# Reading a nanobody interface on a FeoA family protein

The target is a FeoA family protein from Membranihabitans, possibly a single domain of it: MAIIDLSQLKTYTPALIHQIHNSFCEVRLLELGFLPGKKIEVIRKSPFGHTFYIKTNSGCFALRKNEASSIQVKCI

The binder is a nanobody (VHH) of 121 residues, which starts as: QVQLVESGGGSVQAGGSLRLSCAASGVDSNVDEMGWFRQAPGKQREFVAAIPVKSGSTYYADSVKGRFTITRDNAKNTMYLQMDSLKPEDTAVYYCNALKVYPTGRADFYWGQGTQVTVSS

Computed backbone of the complex, before any changes:
Amino acid sequence: MAIIDLSQLKTYTPALIHQIHNSFCEVRLLELGFLPGKKIEVIRKSPFGHTFYIKTNSGCFALRKNEASSIQVKCI
Amino acid sequence: QVQLVESGGGSVQAGGSLRLSCAASGVDSNVDEMGWFRQAPGKQREFVAAIPVKSGSTYYADSVKGRFTITRDNAKNTMYLQMDSLKPEDTAVYYCNALKVYPTGRADFYWGQGTQVTVSS
Repeated sequence: MAIIDLSQLKTYTPALIHQIHNSFCEVRLLELGFLPGKKIEVIRKSPFGHTFYIKTNSGCFALRKNEASSIQVKCI
Repeated sequence: QVQLVESGGGSVQAGGSLRLSCAASGVDSNVDEMGWFRQAPGKQREFVAAIPVKSGSTYYADSVKGRFTITRDNAKNTMYLQMDSLKPEDTAVYYCNALKVYPTGRADFYWGQGTQVTVSS
């Protein structure tokens, strides 16, 4: 199973958060509950890929591309 | 809580047209974006079209570009999907979707119950 950025995950594809690899975004993402081992799924993407709409165990979120690209995931 | 009510689904021959409506109502029914998704039997739900409330800059899945048009009446909090040049592969349950984004980055997703669209050859 490949580890990819969340920004590359197809919609409605369940995955597990592997790690956050961008220290600039890390504090905010951890505060929102994006922790290794948590389930995550992309519900939709905005046109041109600027915004990613995410479902997690903790709720739903809107992430910018740089935030989504900072989250590595492993497909289930 | 936002409630979504779809209408306008039905059966039509290939090449025909249908217009779907989705009204958003309920407490705190101001949403940031509305859209349509569809699900054919045995397939995953897929994106069709969306319209952000503030910008109005519509966007579409490639499979429907040029045939479907999404519009919104802000005063009525109602969204429309005009579906022209329908094909049998457009047959699906169509779901209205609404998105509310909070300053914290949290989002609420709302779904309607779905309306069946059937396109026969």

The target site includes helix residues R28, L32 and E67, strand residues I43, R44, Y53 and G59 through L63, and loop residues S46, P47, F48, H50 and S58. Numbering runs sequentially along each chain, without an antibody scheme.

Every structure and binding effect here is computed, not measured. Each candidate edits the baseline, the best design so far. The first baseline is the starting nanobody, which has no reliably modelled position on the target.

## 1. P52R + G105Q

Predicted affinity increases, and a defined complex appears. In CDR2, the binder's R52 lies against target F48. In CDR3, Q105 hydrogen-bonds to target R28 and E67 and to the backbone of A62, with which it also pairs main chain to main chain. A glutamine amide both donates and accepts hydrogen bonds, which suits oppositely charged neighbours. The edits arrive together, so neither can claim the gain alone. Both enter the baseline.

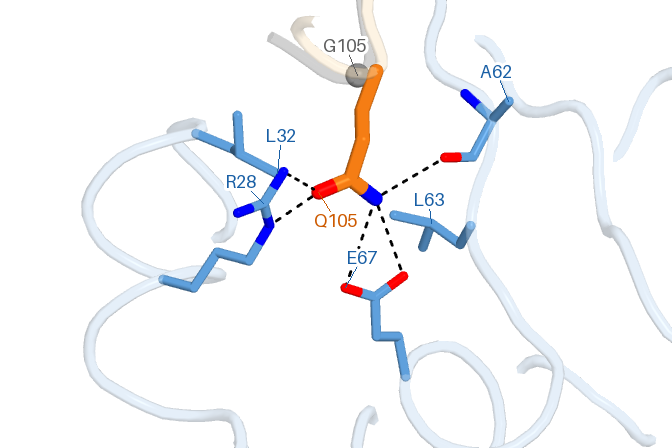
G105Q beside target R28, A62 and E67, with the old side chain gray, the new one orange and target residues blue. Only one of the repeated predictions is pictured each time, with dashes for its possible hydrogen bonds; the text follows the consensus of the predictions, so the two can differ.

## 2. Y59F + F109N

Predicted binding is essentially unchanged. In CDR2, Y59 touches target P47, while F59 also reaches F48. Binder F47 and A50 gain contacts on that loop too. In CDR3, F109 covers target I43, Y53 and C60, whereas N109 keeps only Y53, adding a hydrogen bond involving the backbone. Binder A107 loses its packing with C60. Gains and losses may cancel, and the baseline stays.

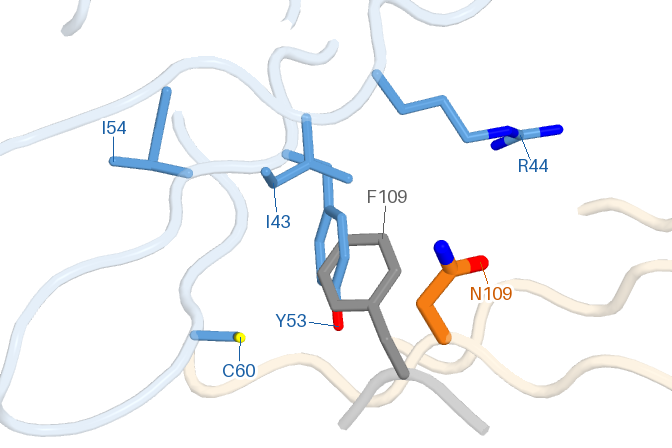
F109N near target I43, Y53 and C60.

## 3. F109L

This candidate ranks level with the baseline and is not kept. Leucine holds on to target I43 but gives up Y53 and C60, while binder E33 gains contact with target R44. An aromatic ring at 109 appears dispensable.

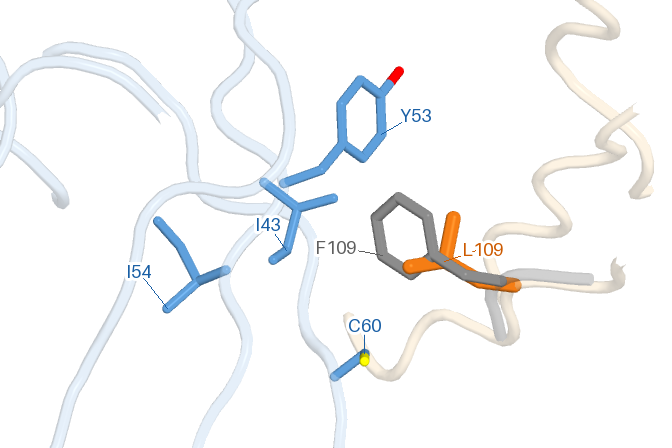
F109L with target I43, Y53 and C60.

## 4. L99V + R106S

Predicted affinity holds steady, so the baseline stands. Both CDR3 side chains shrink yet keep their partners: binder 99 still meets target Y53, and 106 still meets F61. These contacts seem to need neither the length of leucine nor the charge of arginine.

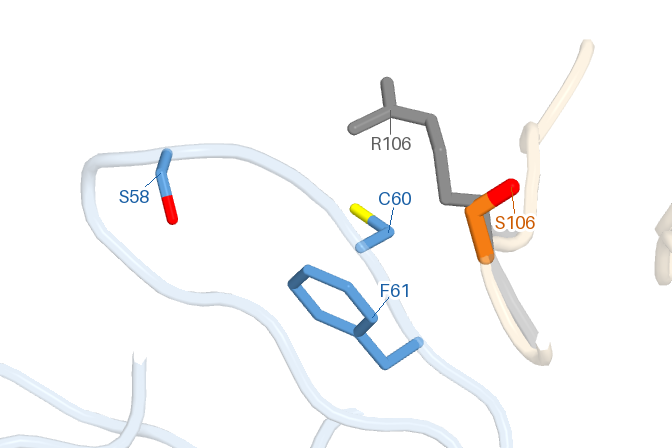
R106S alongside target S58, C60 and F61.

## 5. A107H

This edit is predicted to diminish binding sharply. In the baseline, CDR3 residue A107 shares a main-chain hydrogen bond with target C60 and nestles against C60 and F61. With histidine, the model finds no dependable binding arrangement. Backbone pairing draws chains close, so an imidazole ring probably cannot fit where the methyl group sits. The edit is dropped.

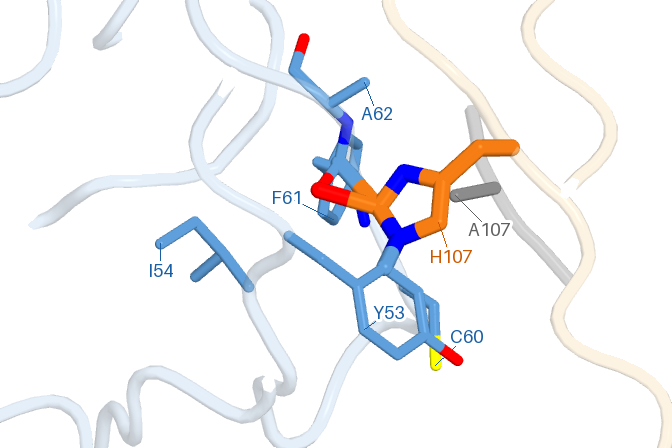
A107H among target Y53, C60 and F61.

## 6. S57W + Q105W

Predicted binding is weaker, and the pair is discarded. In the baseline, S57 of CDR2 touches target F48, and Q105 links R28, E67 and A62. After the edits, the binder's placement is uncertain. Tryptophan is bulky and lacks glutamine's accepting oxygen, which makes 105 a plausible cause, though this pair cannot separate the two effects.

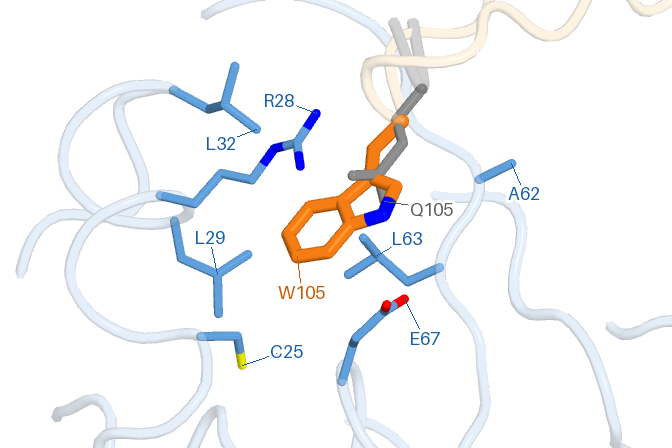
Q105W amid target R28, L32, A62 and E67.

## 7. Q105H + F109R

This candidate ranks far lower and yields no trustworthy complex. Histidine can form hydrogen bonds, but its ring may not match the reach of Q105 toward target R28 and E67. Arginine, meanwhile, puts a charge where F109 covers the largely nonpolar I43, Y53 and C60. Either could be responsible, and neither is retained.

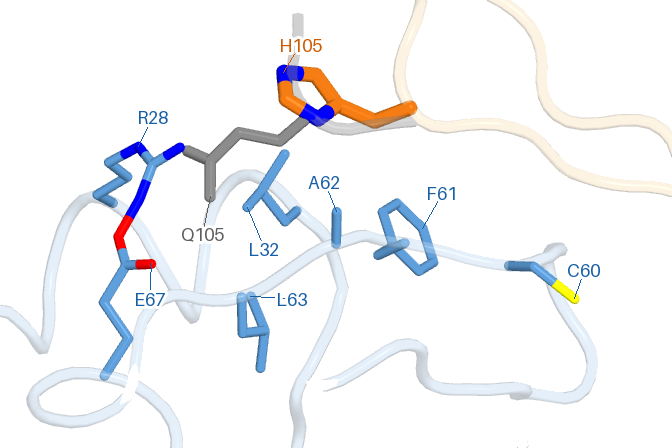
Q105H facing target R28, A62 and E67.

## 8. N97F + V101I

Predicted affinity decreases. In the baseline CDR3, N97 hydrogen-bonds to target R44, and V101 rests against A62. Phenylalanine cannot make that side-chain bond, and isoleucine adds a carbon to a possibly tight space. The candidate has no reliable docking to show which matters more, and the baseline remains.

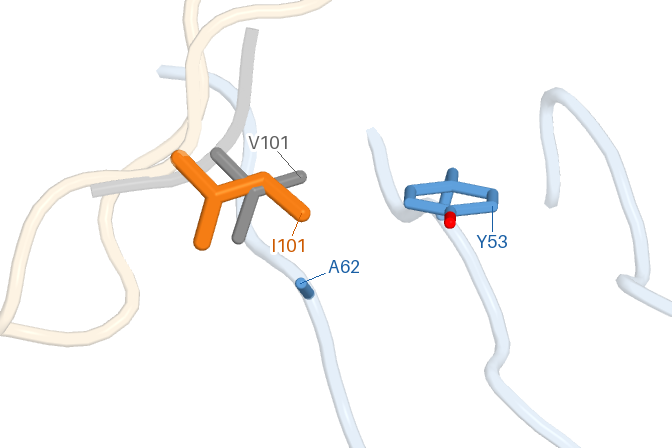
V101I next to target Y53 and A62.

## 9. Y59I + Q105Y

Together these edits are expected to hurt binding, and they are set aside. The model no longer places the nanobody with confidence. Isoleucine replaces the ring that meets target P47, while tyrosine replaces the amide between R28 and E67. This is another loss involving a ring at 105, again with a second edit clouding the cause.

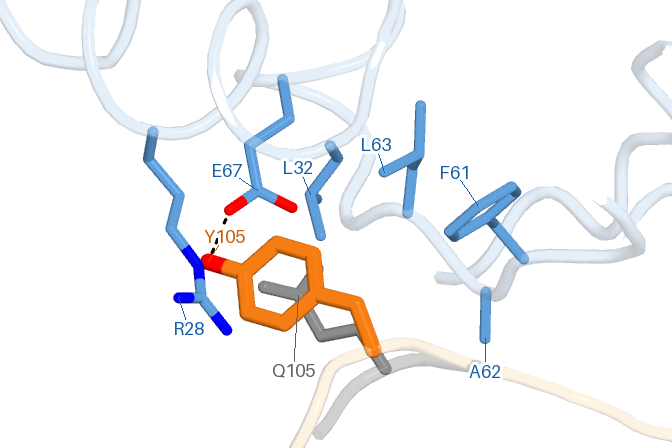
Q105Y near target R28, A62 and E67.

## 10. S57T

Predicted binding stays about the same, as does the baseline. Threonine touches target F48 just as serine does. Elsewhere, hydrogen bonds from binder D32 to target Y53 and from binder N97 to target R44 disappear, suggesting that neither is essential.

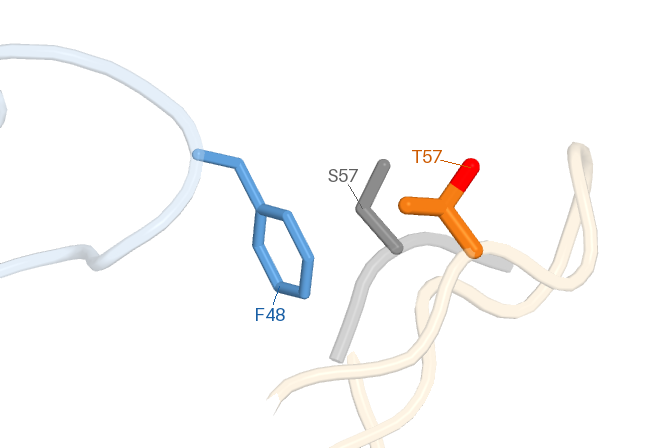
S57T beside target F48.

## 11. S57W + N97E

The pair has no clear effect on predicted affinity and is not adopted. W57 lies against target F48, while binder R52 loses its contact with that ring. E97 turns the hydrogen bond with target R44 into a salt bridge. Since tryptophan at 57 is tolerated here, Q105W becomes the likelier culprit in candidate 6.

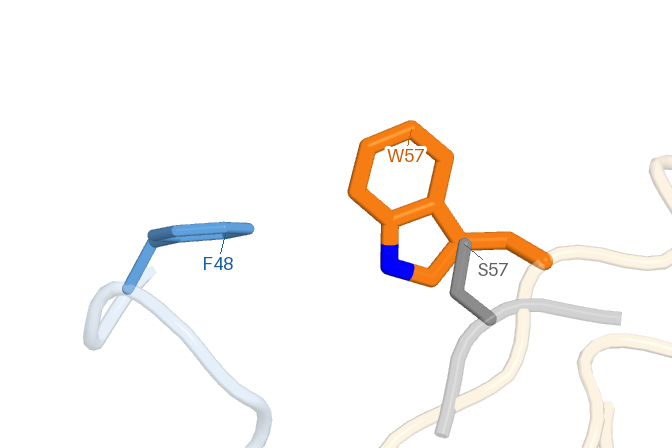
S57W against target F48.

## 12. Q105G + A107S

Predicted binding is much weaker, with no well-defined complex. Glycine, the starting residue at 105, has no side chain to reach target R28 and E67. Serine adds a hydroxyl to the close fit between binder 107 and target C60 and F61. Both positions pair with the target backbone in the baseline, so either edit might unsettle CDR3. Neither goes forward.

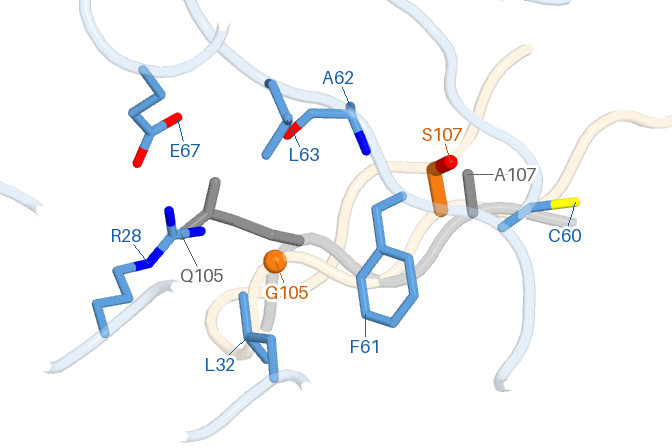
Q105G + A107S with target R28, C60, F61, A62 and E67.

## 13. V101L + A107K

Predicted affinity decreases steeply, and the candidate is rejected. Leucine enlarges the residue touching target A62, and lysine puts a long, charged chain where alanine meets C60 and F61. No convincing docking remains. Crowding at 107 would agree with A107H, although V101L may contribute.

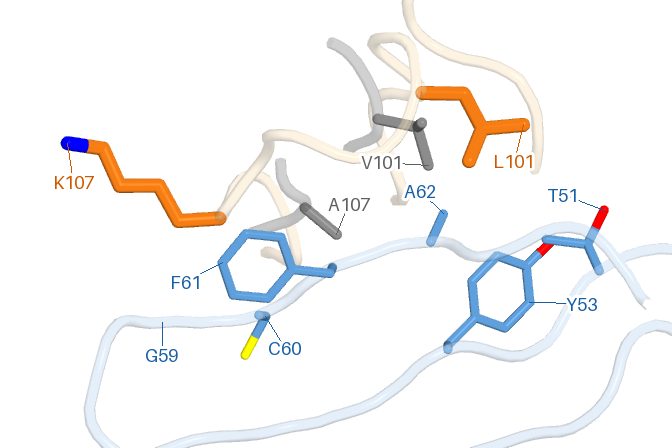
V101L + A107K around target Y53, C60, F61 and A62.

## 14. Y59K

This edit is predicted to boost binding greatly, and it joins the baseline. Tyrosine touches only target P47, whereas lysine spans P47 and F48, plausibly using its flexible hydrocarbon stem. Binder F47 gains contact with target P47, binder A50 with F48, and binder F109 with R44. The D32 hydrogen bond to target Y53 is lost, as are the contacts of binder S57 with F48 and F109 with C60.

Candidate 2 makes the same new loop contacts without a predicted gain, so these alone do not explain the size of the effect.

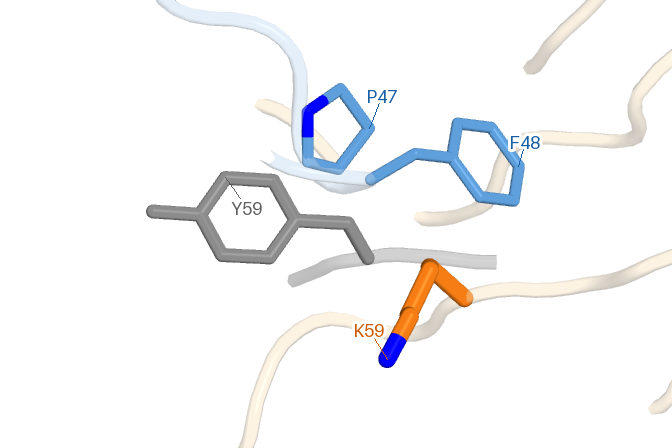
Y59K at target P47 and F48.

## 15. D32R + L99A

Predicted binding is stronger, and both edits are carried forward. In CDR1, D32 only grazes target Y53, and R32 has no lasting target contact. A99 still meets Y53, which binder A107 now reaches too. Binder E33 trades its salt bridge with target R44 for a hydrogen bond to S46, and binder R52 gains one to H50. A smaller residue at 99 may let the surfaces settle together, but its effect cannot be separated from the charge reversal at 32.

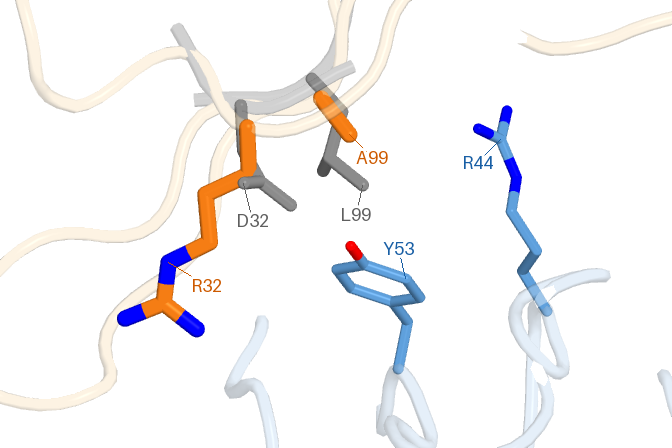
D32R + L99A with target R44 and Y53.

## 16. T58I

The candidate ranks about even with the baseline and is not kept. In CDR2, both threonine and isoleucine merely brush target F48, so the extra hydrophobic surface has little to cover. Binder S57 regains contact with F48, while R52 loses its hydrogen bond to target H50.

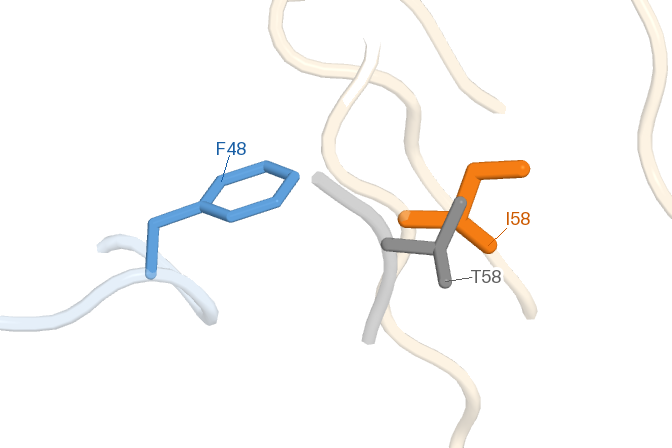
T58I near target F48.

## The resulting design and what the target asks for

The best design is candidate 15, carrying D32R + P52R + Y59K + L99A + G105Q: QVQLVESGGGSVQAGGSLRLSCAASGVDSNVREMGWFRQAPGKQREFVAAIRVKSGSTKYADSVKGRFTITRDNAKNTMYLQMDSLKPEDTAVYYCNAAKVYPTQRADFYWGQGTQVTVSS

Its modelled interface is confident, and its predicted binding is far stronger than that of the starting nanobody.

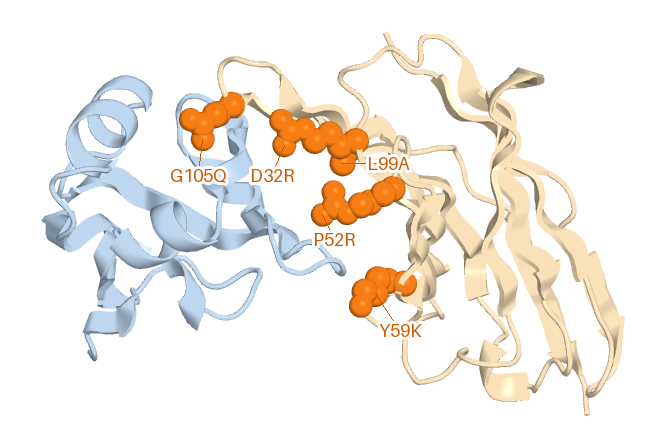
The whole final complex, with the target pale blue, the binder pale orange and side chains that differ from the start as orange spheres.

The predictions favor a CDR3 that pairs its backbone with target C60 and A62, through binder 107 and 105. At 105 they favor glutamine, which bridges target R28 and E67 and touches L32. At 107 they favor alanine, tucked against target Y53, C60 and F61. Nearby, binder A99 and V101 provide compact nonpolar contacts with Y53.

The second anchor is the target's P47 and F48 loop, met by binder F47, A50, R52 and K59, with E33 and R52 hydrogen-bonding to target S46 and H50. Lysine at 59 gives the clearest predicted gain from a single edit.

There is more latitude at binder 57, 58 and 106. Position 109 accepts leucine as well as phenylalanine, and 97 accepts asparagine or glutamate as a polar partner for target R44.

The predictions argue most directly against bulk at 107. They also discourage replacing Q105, enlarging V101 or putting phenylalanine at 97, though those warnings rest on paired edits.